# Variants of a Minibinder Against the Flagellar Protein FliT

The target was the bacterial flagellar protein FliT.

Target sequence: MAEHTAEAVLNLLKSWREAICTQVKALQEGNIETLEGFMQQSSKIQLHLQEIFKTSPRVLRDRQIAGLLRELHQDQGSIIEYLKGQTDELAREIATLRRNRTSLGGYKKKKDPSPRFMSKRT

Starting binder sequence: MPFDRLSAAELSILWRFFREAFEELPGDNDYSLLLFLLILARALIRFFSSGRRSEEEIEEIYRRYYRRFRRFRDQVERQRRFWRDIFRHL

Backbone model:
């Protein structure tokens, strides 16, 4: 039972790593339709892992599983941090272009003269 | 730059999408959700750059991607909570 549970978790974690890599590729290519499918796959793996960890929490003491979880989390963090930097630059460009070009009246609302998702000092 | 070719209408739609997404967030620093928002914005810009200019099509695209953003936000929030809980045990 414990060996089967640990093996199942390892297989799910490997599948999740593959899904994350594919999501990054889809994001880099701008393929939104494919991106949602891979995000759904990742969510299913996560929910399955949550169920296993709730039922068999001792599996988190397995060194292989703990190590792979830390590696997966670090891989996600590194990629996300890189993309956050790219995202901040894109948001800044959008705000600059919007200020420099005539806005359409339909979305020219006076209550928000500058973007708020950027820092107050952009 | 992907934004240089967009019309004022397309920029306004993109700007509205960013603003509405930010207003719906709890206001925390969930960088994963921010990355999702701007990655979707890059995909929108690529789609607009293919030459589409119909105002009706632009509004349809906005509504479709806004619904996708809301579903994606729930997934990202569950992922963030998952790692936080795991990190407490490790």
């Amino acid at each position: 039972m414990a060996e089967h549970t640990a093996e199942a978790v390892l297989n799910l974690l490997k599948s999740w790593r593959e899904a994350i890599c594919t999501q990054v590729k889809a994001l880099q290519e701008g393929n939104i339709e494919t991106l949602e499918g891979f995000m759904q796959q990742s969510s299913k793996i996560q929910l399955h892992l949550q169920e296993i960890f709730k039922t068999s929490p001792r599996v988190l003491r397995d060194r292989q599983i703990a190590g792979l979880l830390r590696e997966l989390h670090q891989d996600q963090g590194s990629i996300i941090e890189y993309l956050k930097g790219q995202t901040d630059e894109l948001a800044r460009e959008i705000a600059t272009l919007r200020r420099n070009r005539t806005s359409l009246g339909g979305y020219k609302k006076k209550k928000d003269p500058s973007p708020r998702f950027m820092s107050k000092r952009t | 730059m992907p934004f240089d070719r967009l019309s004022a209408a397309e920029l306004s739609i993109l700007w509205r999408f960013f603003r509405e997404a930010f207003e719906e967030l709890p206001g925390d620093n969930d960088y994963s959700l921010l990355l999702f928002l701007l990655i979707l914005a890059r995909a929108l810009i690529r789609f607009f750059s293919s030459g589409r200019r119909s105002e009706e099509e632009i509004e349809e695209i906005y509504r479709r991607y806004y619904r996708r953003f809301r579903r994606f936000r729930d997934q990202v929030e569950r992922q963030r909570r998952f790692w936080r809980d795991i990190f407490r045990h490790l």

Every structure described here was modelled, and every effect on binding was computed from those models rather than measured.

## 1. L38F, I39V and Y65F

Together, L38F, I39V and Y65F were predicted to be neutral, and the starting design remained the parent. In binder helix 2, the larger F38 lay against target Q86, T87 and L90, where leucine had only grazed the last two. V39 still reached target L27, while F65 in helix 3 brushed target I32. The added contact brought no evident benefit.

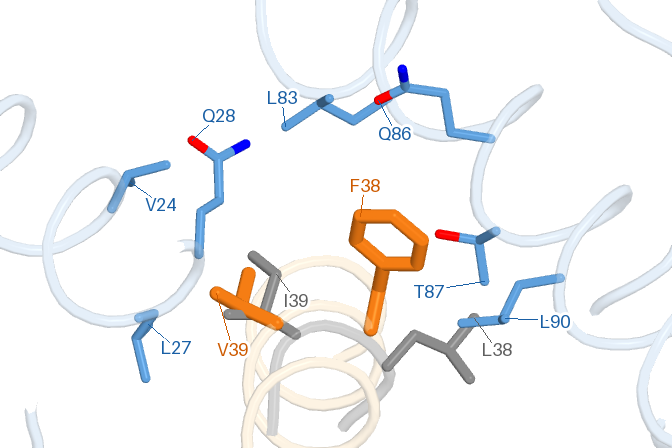
L38F and I39V near target L27, Q86, T87 and L90, with old side chains in gray, new ones in orange and target residues in blue. Only one of the repeated predictions is pictured each time, with dashes for its possible hydrogen bonds; a bond that most other predictions lack is treated as absent in the text.

## 2. F82M and W83Y

The calculation was indifferent to F82M with W83Y, so the parent stayed. In binder helix 3, M82 gave up phenylalanine's contacts with target W16, L49 and F53. Y83 lost target L69 and L72 and hydrogen-bonded to H73 instead of Q76. The pose shifted, and new contacts from helix 2 may have compensated for the smaller side chains.

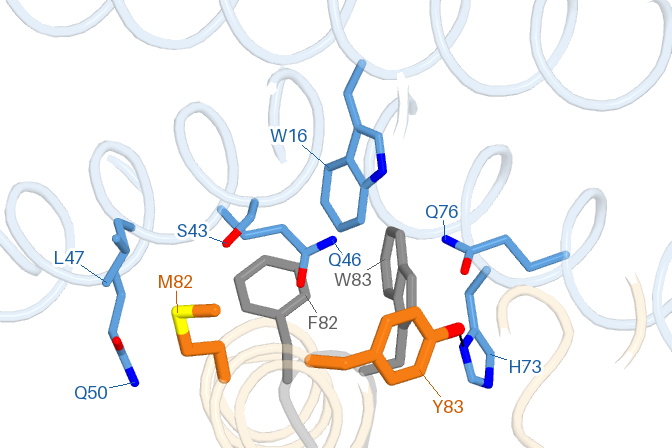
F82M and W83Y with target W16, Q46, L47, Q50, H73 and Q76.

## 3. R42Y and A43G

R42Y and A43G left predicted binding about level and were not kept. Neither arginine nor tyrosine at position 42 of binder helix 2 held the target steadily, and glycine removed only a faint contact with target I32. Little was lost locally, although the binder adopted a different pose.

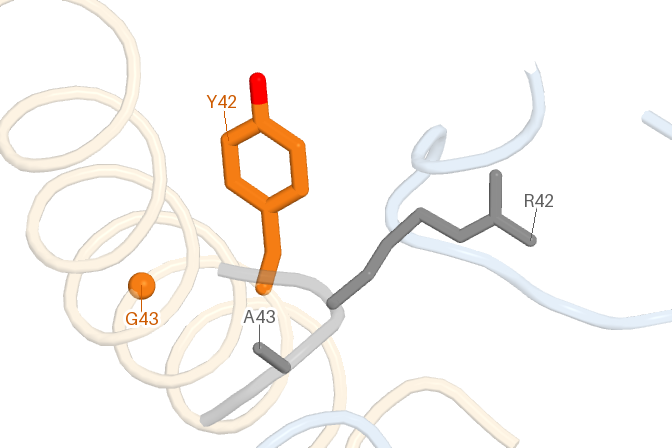
R42Y and A43G, with the old binder laid onto the new pose and no target residue close enough to draw.

## 4. Y31V and Q75I

The variant carrying Y31V and Q75I outperformed the parent in silico and replaced it. Binder position 31 in helix 2 still met target I80, and position 75 in helix 3 still met target S43. Compact, nonpolar side chains may have fitted these surfaces more easily, but the unchanged partners did not explain the gain.

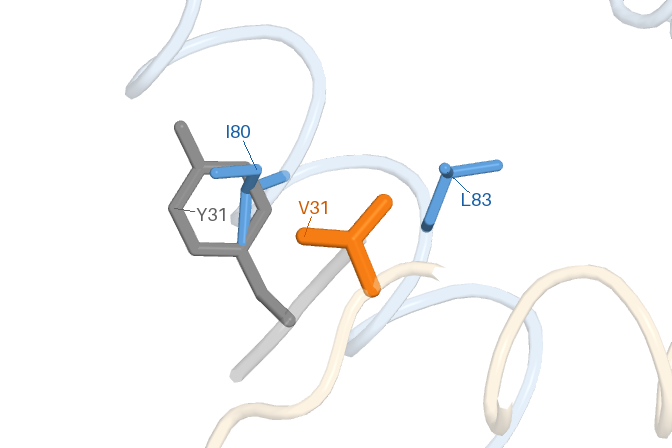
Y31V near target I80 and L83, with the old binder laid onto the new pose.

## 5. R5H and R78K

Predicted binding hardly moved with R5H and R78K, and the parent was retained. H5, in the binder's opening loop, grazed target R101, where arginine had found no steady partner. In helix 3, K78 exchanged arginine's hydrogen bond to target S43 for a backbone hydrogen bond with Q46, while binder Q79 lost its own bond to Q46. The exchange appeared to be roughly even.

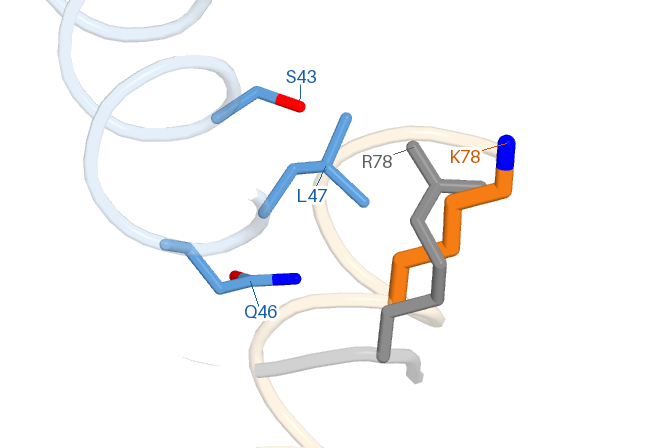
R78K beside target S43, Q46 and L47.

## 6. M1F and L11Q

M1F and L11Q were jointly predicted to diminish binding and were discarded. At the binder's N terminus, F1 rested on target L90, whereas methionine had only brushed E93. Q11 in helix 1 kept leucine's contact with target L97, but placing a polar amide against that hydrophobic side chain may have cost more than the new contacts supplied.

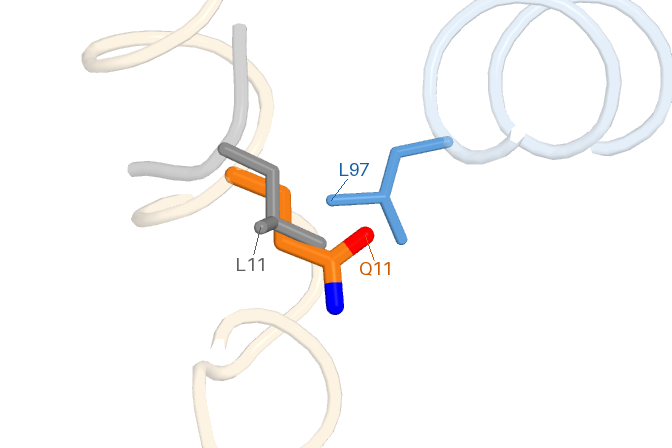
L11Q next to target L97, with the old binder laid onto the new pose.

## 7. D4E, R42E and F87Y

The combination of D4E, R42E and F87Y was disfavored by the calculation and set aside. Binder loop residue 4 lost a marginal contact with target L97. In helix 3, Y87 gained a hydrogen bond to target H73 but left R70. The charge reversal in helix 2 was a plausible liability: R42 had lain against target I32 and formed a salt bridge with E33, which a glutamate would tend to repel.

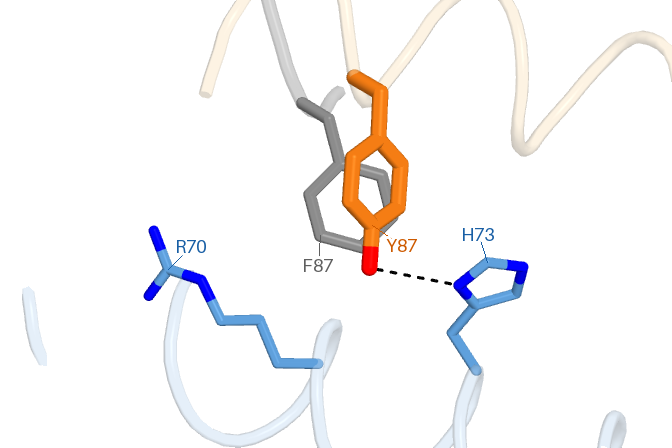
F87Y with target R70 and H73.

## 8. F3Y and F82I

With F3Y and F82I, the variant underperformed in silico, leaving the parent in place. Y3 in the binder's opening loop kept target L90 and traded E93 for L97. In helix 3, the shorter, branched I82 lost target W16, L49 and F53, and the pose shifted. Methionine had been tolerated with the same losses in variant 2, so these alone did not account for the outcome.

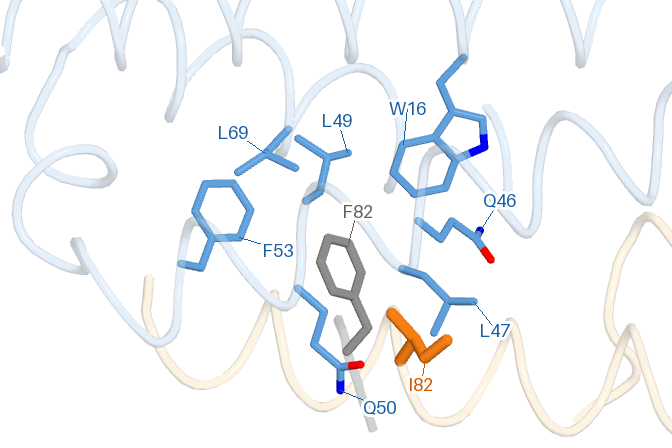
F82I among target W16, Q46, L47, L49, Q50 and F53.

## 9. S32D and I39L

S32D with I39L was predicted to be beneficial, and both edits were carried forward. Neither position in binder helix 2 had a steady partner in the parent. D32 only skimmed target M39, but L39 settled against target I32 and E33. Binder V31 moved from target I80 to L35, and binder N29 reached target K84. Leucine's shape may have helped seat the helix, though its effect was not isolated.

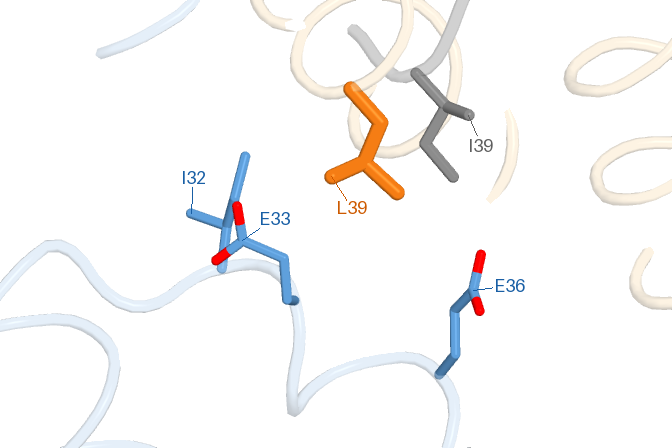
I39L facing target I32, E33 and E36.

## 10. F3L

On its own, F3L was predicted to boost binding, giving a new parent. Leucine in the binder's opening loop kept phenylalanine's contacts with target L90, E93 and I94 but no longer reached L97. Since contact was not added, a flexible aliphatic group may simply have fitted this largely hydrophobic helix face better than a rigid ring.

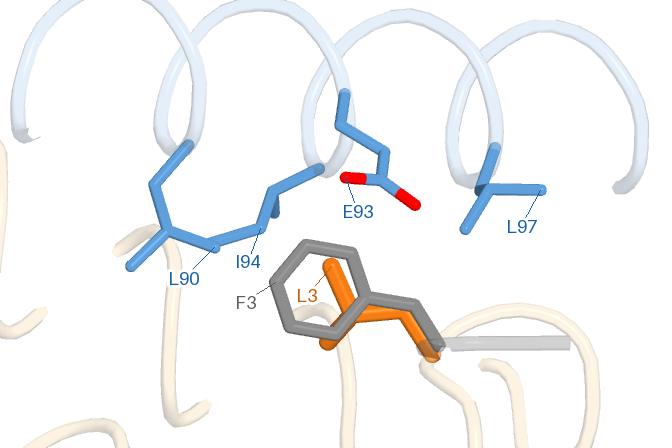
F3L against target L90, E93, I94 and L97.

## 11. L11I, F82Y and H89F

The calculation disfavored L11I, F82Y and H89F as a set, and none was kept. I11 in binder helix 1 held target L97 and R98 but lost R101. In helix 3, F89 met target L60 as histidine had. Y82 retained only target Q50, losing W16, Q46, L49 and F53, which suggested that its hydroxyl was poorly accommodated in this mostly nonpolar pocket.

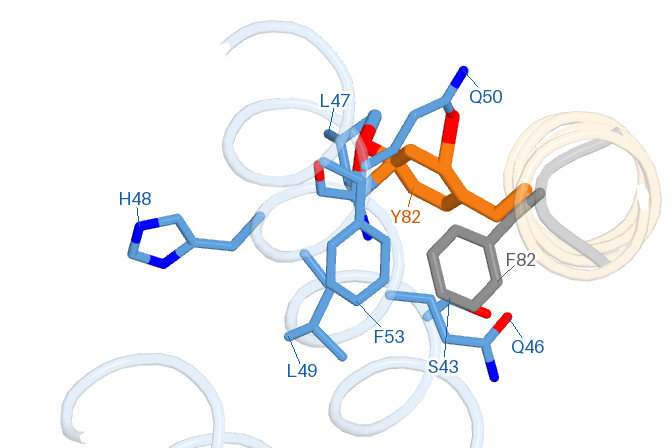
F82Y near target Q46, L49, Q50 and F53.

## 12. N29D, L34Y and R42F

N29D, L34Y and R42F were together predicted to be deleterious, so the parent stood. D29, in the loop before binder helix 2, lost asparagine's contact with target K84 despite its complementary charge. Within the helix, Y34 kept target L83, K84 and T87, while F42 moved from target I32 to G30. Binder V31 also left target M39 and L83, hinting that the rings had disturbed the helix's fit.

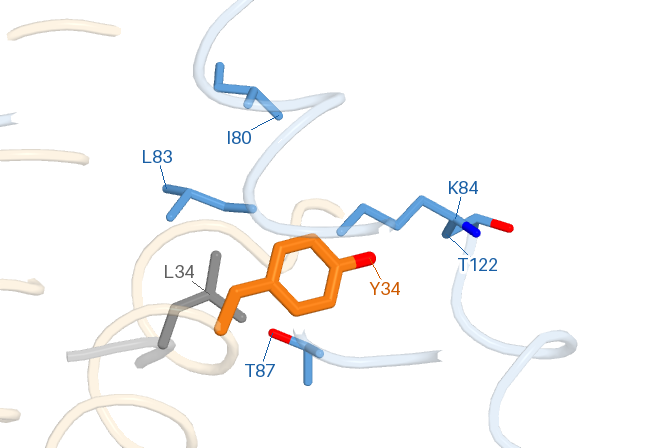
L34Y with target I80, L83, K84 and T87.

## 13. S12D and D32L

The S12D and D32L variant underperformed the parent in silico and was dropped. In binder helix 1, D12 turned serine's glancing contact with target R98 into a salt bridge. In helix 2, L32 found no steady partner where aspartate had brushed target M39, and binder V31 again left target M39 and L83. That rearrangement may have outweighed the new charge pair.

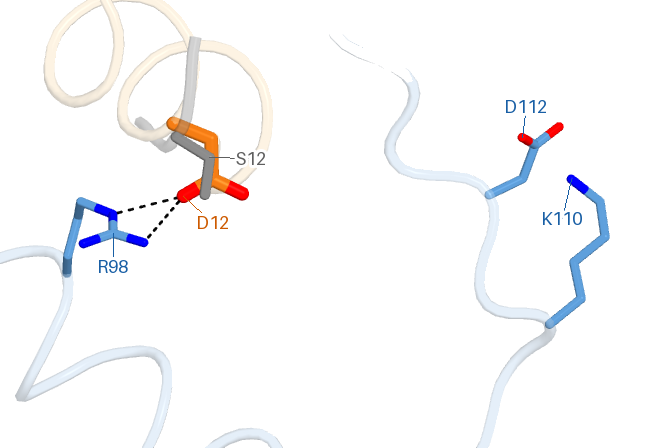
S12D near target R98, K110 and D112.

## 14. V31Y and Y62M

V31Y with Y62M was predicted to diminish binding sharply and was rejected. Position 62 in binder helix 3 had no steady target contact before or after. In helix 2, V31 had nestled among target L35, M39 and L83, whereas the restored tyrosine lay against K84 and the pose shifted. Read with variant 4, this suggested that the site preferred a small hydrophobic side chain.

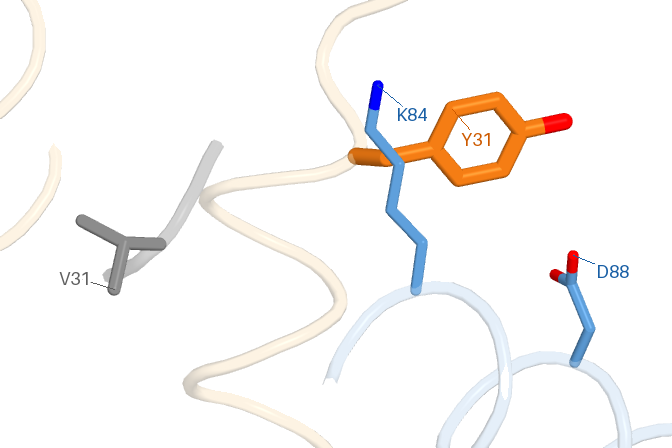
V31Y near target K84 and D88, with the old binder laid onto the new pose.

## 15. F22R and R42Q

F22R and R42Q were favored by the calculation, and this variant became the parent. In binder helix 1, F22 had lacked a steady partner, but arginine formed a salt bridge with target D88. In helix 2, the uncharged Q42 preserved the contact with target I32. The added charge pair was a likely contributor, although neither edit was tested alone.

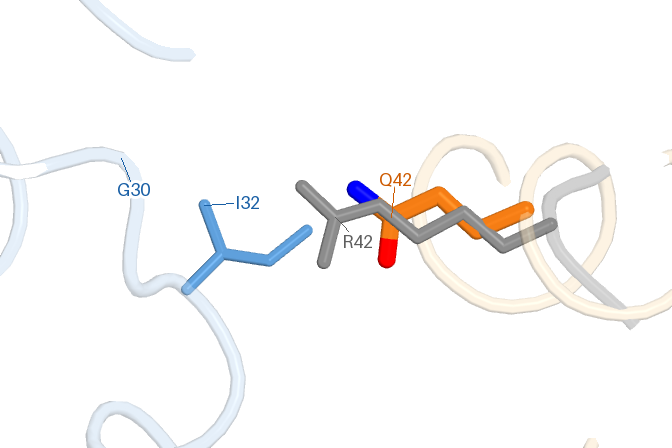
R42Q beside target G30 and I32.

## 16. D4W, F82Y and W83N

A large predicted loss of binding followed D4W, F82Y and W83N, and the parent was kept. Binder loop residue 4 retained its backbone hydrogen bond to target R101. In helix 3, Y82 again lost target W16, L49 and F53. The small, polar N83 gave up tryptophan's close contacts with target W16, L69, L72 and H73 and its hydrogen bond to Q76. The pose shifted, probably because both neighboring anchors were compromised.

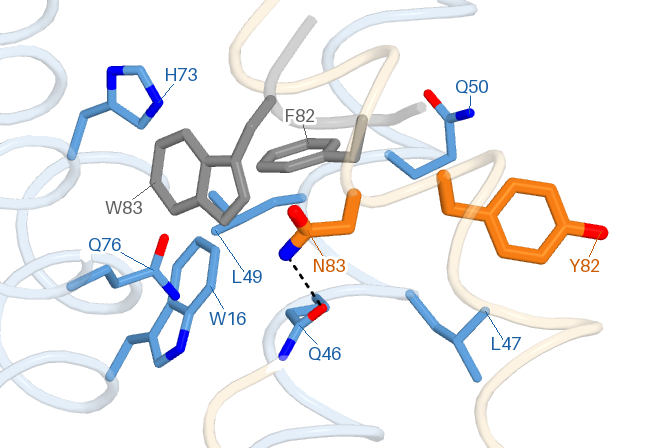
F82Y and W83N with target W16, Q46, L49, Q50, H73 and Q76.

## 17. F72K and R78T

F72K and R78T, both in binder helix 3, were predicted to be neutral and were not adopted. Lysine kept phenylalanine's contacts with target E36, M39 and Q40 and added a salt bridge to E36. The short T78 lost the hydrogen bond to target S43 and only grazed Q46 and Q50. These effects may have cancelled.

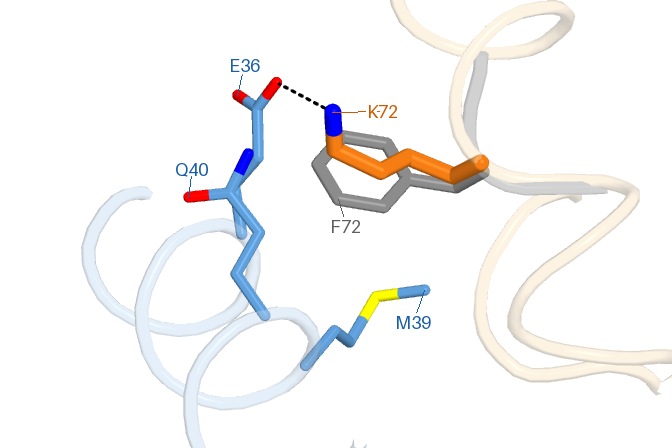
F72K against target E36, M39 and Q40.

## 18. D4E, F18N and F72Q

The variant with D4E, F18N and F72Q outperformed the parent in silico and succeeded it. Binder loop residue 4 kept its backbone hydrogen bond to target R101. N18 in helix 1 largely withdrew from target T87, L90 and A91, and Q72 in helix 3 retained only target M39. Elsewhere, binder A8 reached target R101 and binder S12 hydrogen-bonded to target R98. Removing the rings may have let helix 1 settle, but the contacts at the edited positions did not explain the gain.

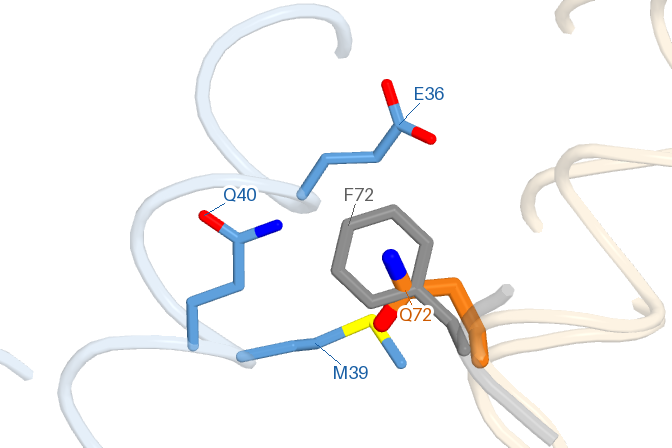
F72Q with target E36, M39 and Q40.

## What the predictions favor for FliT

Variant 18 was the best design overall, with a confidently modelled interface and predicted binding far above that of the start. It carried F3L, D4E, F18N, F22R, Y31V, S32D, I39L, R42Q, F72Q and Q75I.

Final binder sequence: MPLERLSAAELSILWRFNREAREELPGDNDVDLLLFLLLLAQALIRFFSSGRRSEEEIEEIYRRYYRRFRRQRDIVERQRRFWRDIFRHL

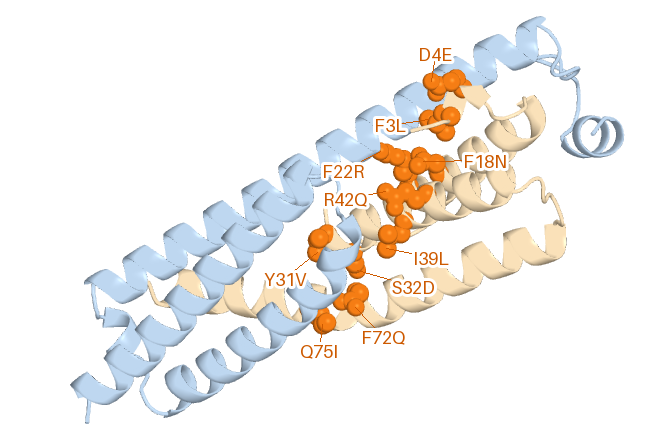
The final complex, with the target pale blue, the binder pale orange and side chains that differ from the start as orange spheres.

In binder helix 3, the predictions favored keeping F82 against target W16, L49 and F53, and W83 against target W16, L69, L72 and H73, with its hydrogen bond to Q76. Binder I86, F87 and L90 extended this hydrophobic surface toward target L60 and R70.

In helix 2, they favored aliphatic side chains: a small V31 among target L35, M39 and L83, with leucines at 34, 35, 38 and 39 covering target I32, L83 and T87. Near the binder's N terminus, L3, L11, L14 and W15 supplied nonpolar cover for target I94 to R98. Polar pairs completed the modelled interface, with binder R22 meeting target D88, R68 meeting E36 and S12 meeting R98.

The calculations argued against tyrosine at binder positions 31 and 82, a small polar residue at 83, glutamate at 42 and replacement of L11. These preferences were inferred from combined edits, since only F3L was tested alone. Overall, the predictions favored well-fitted hydrophobic side chains over sheer bulk, and an extra salt bridge did not guarantee a gain.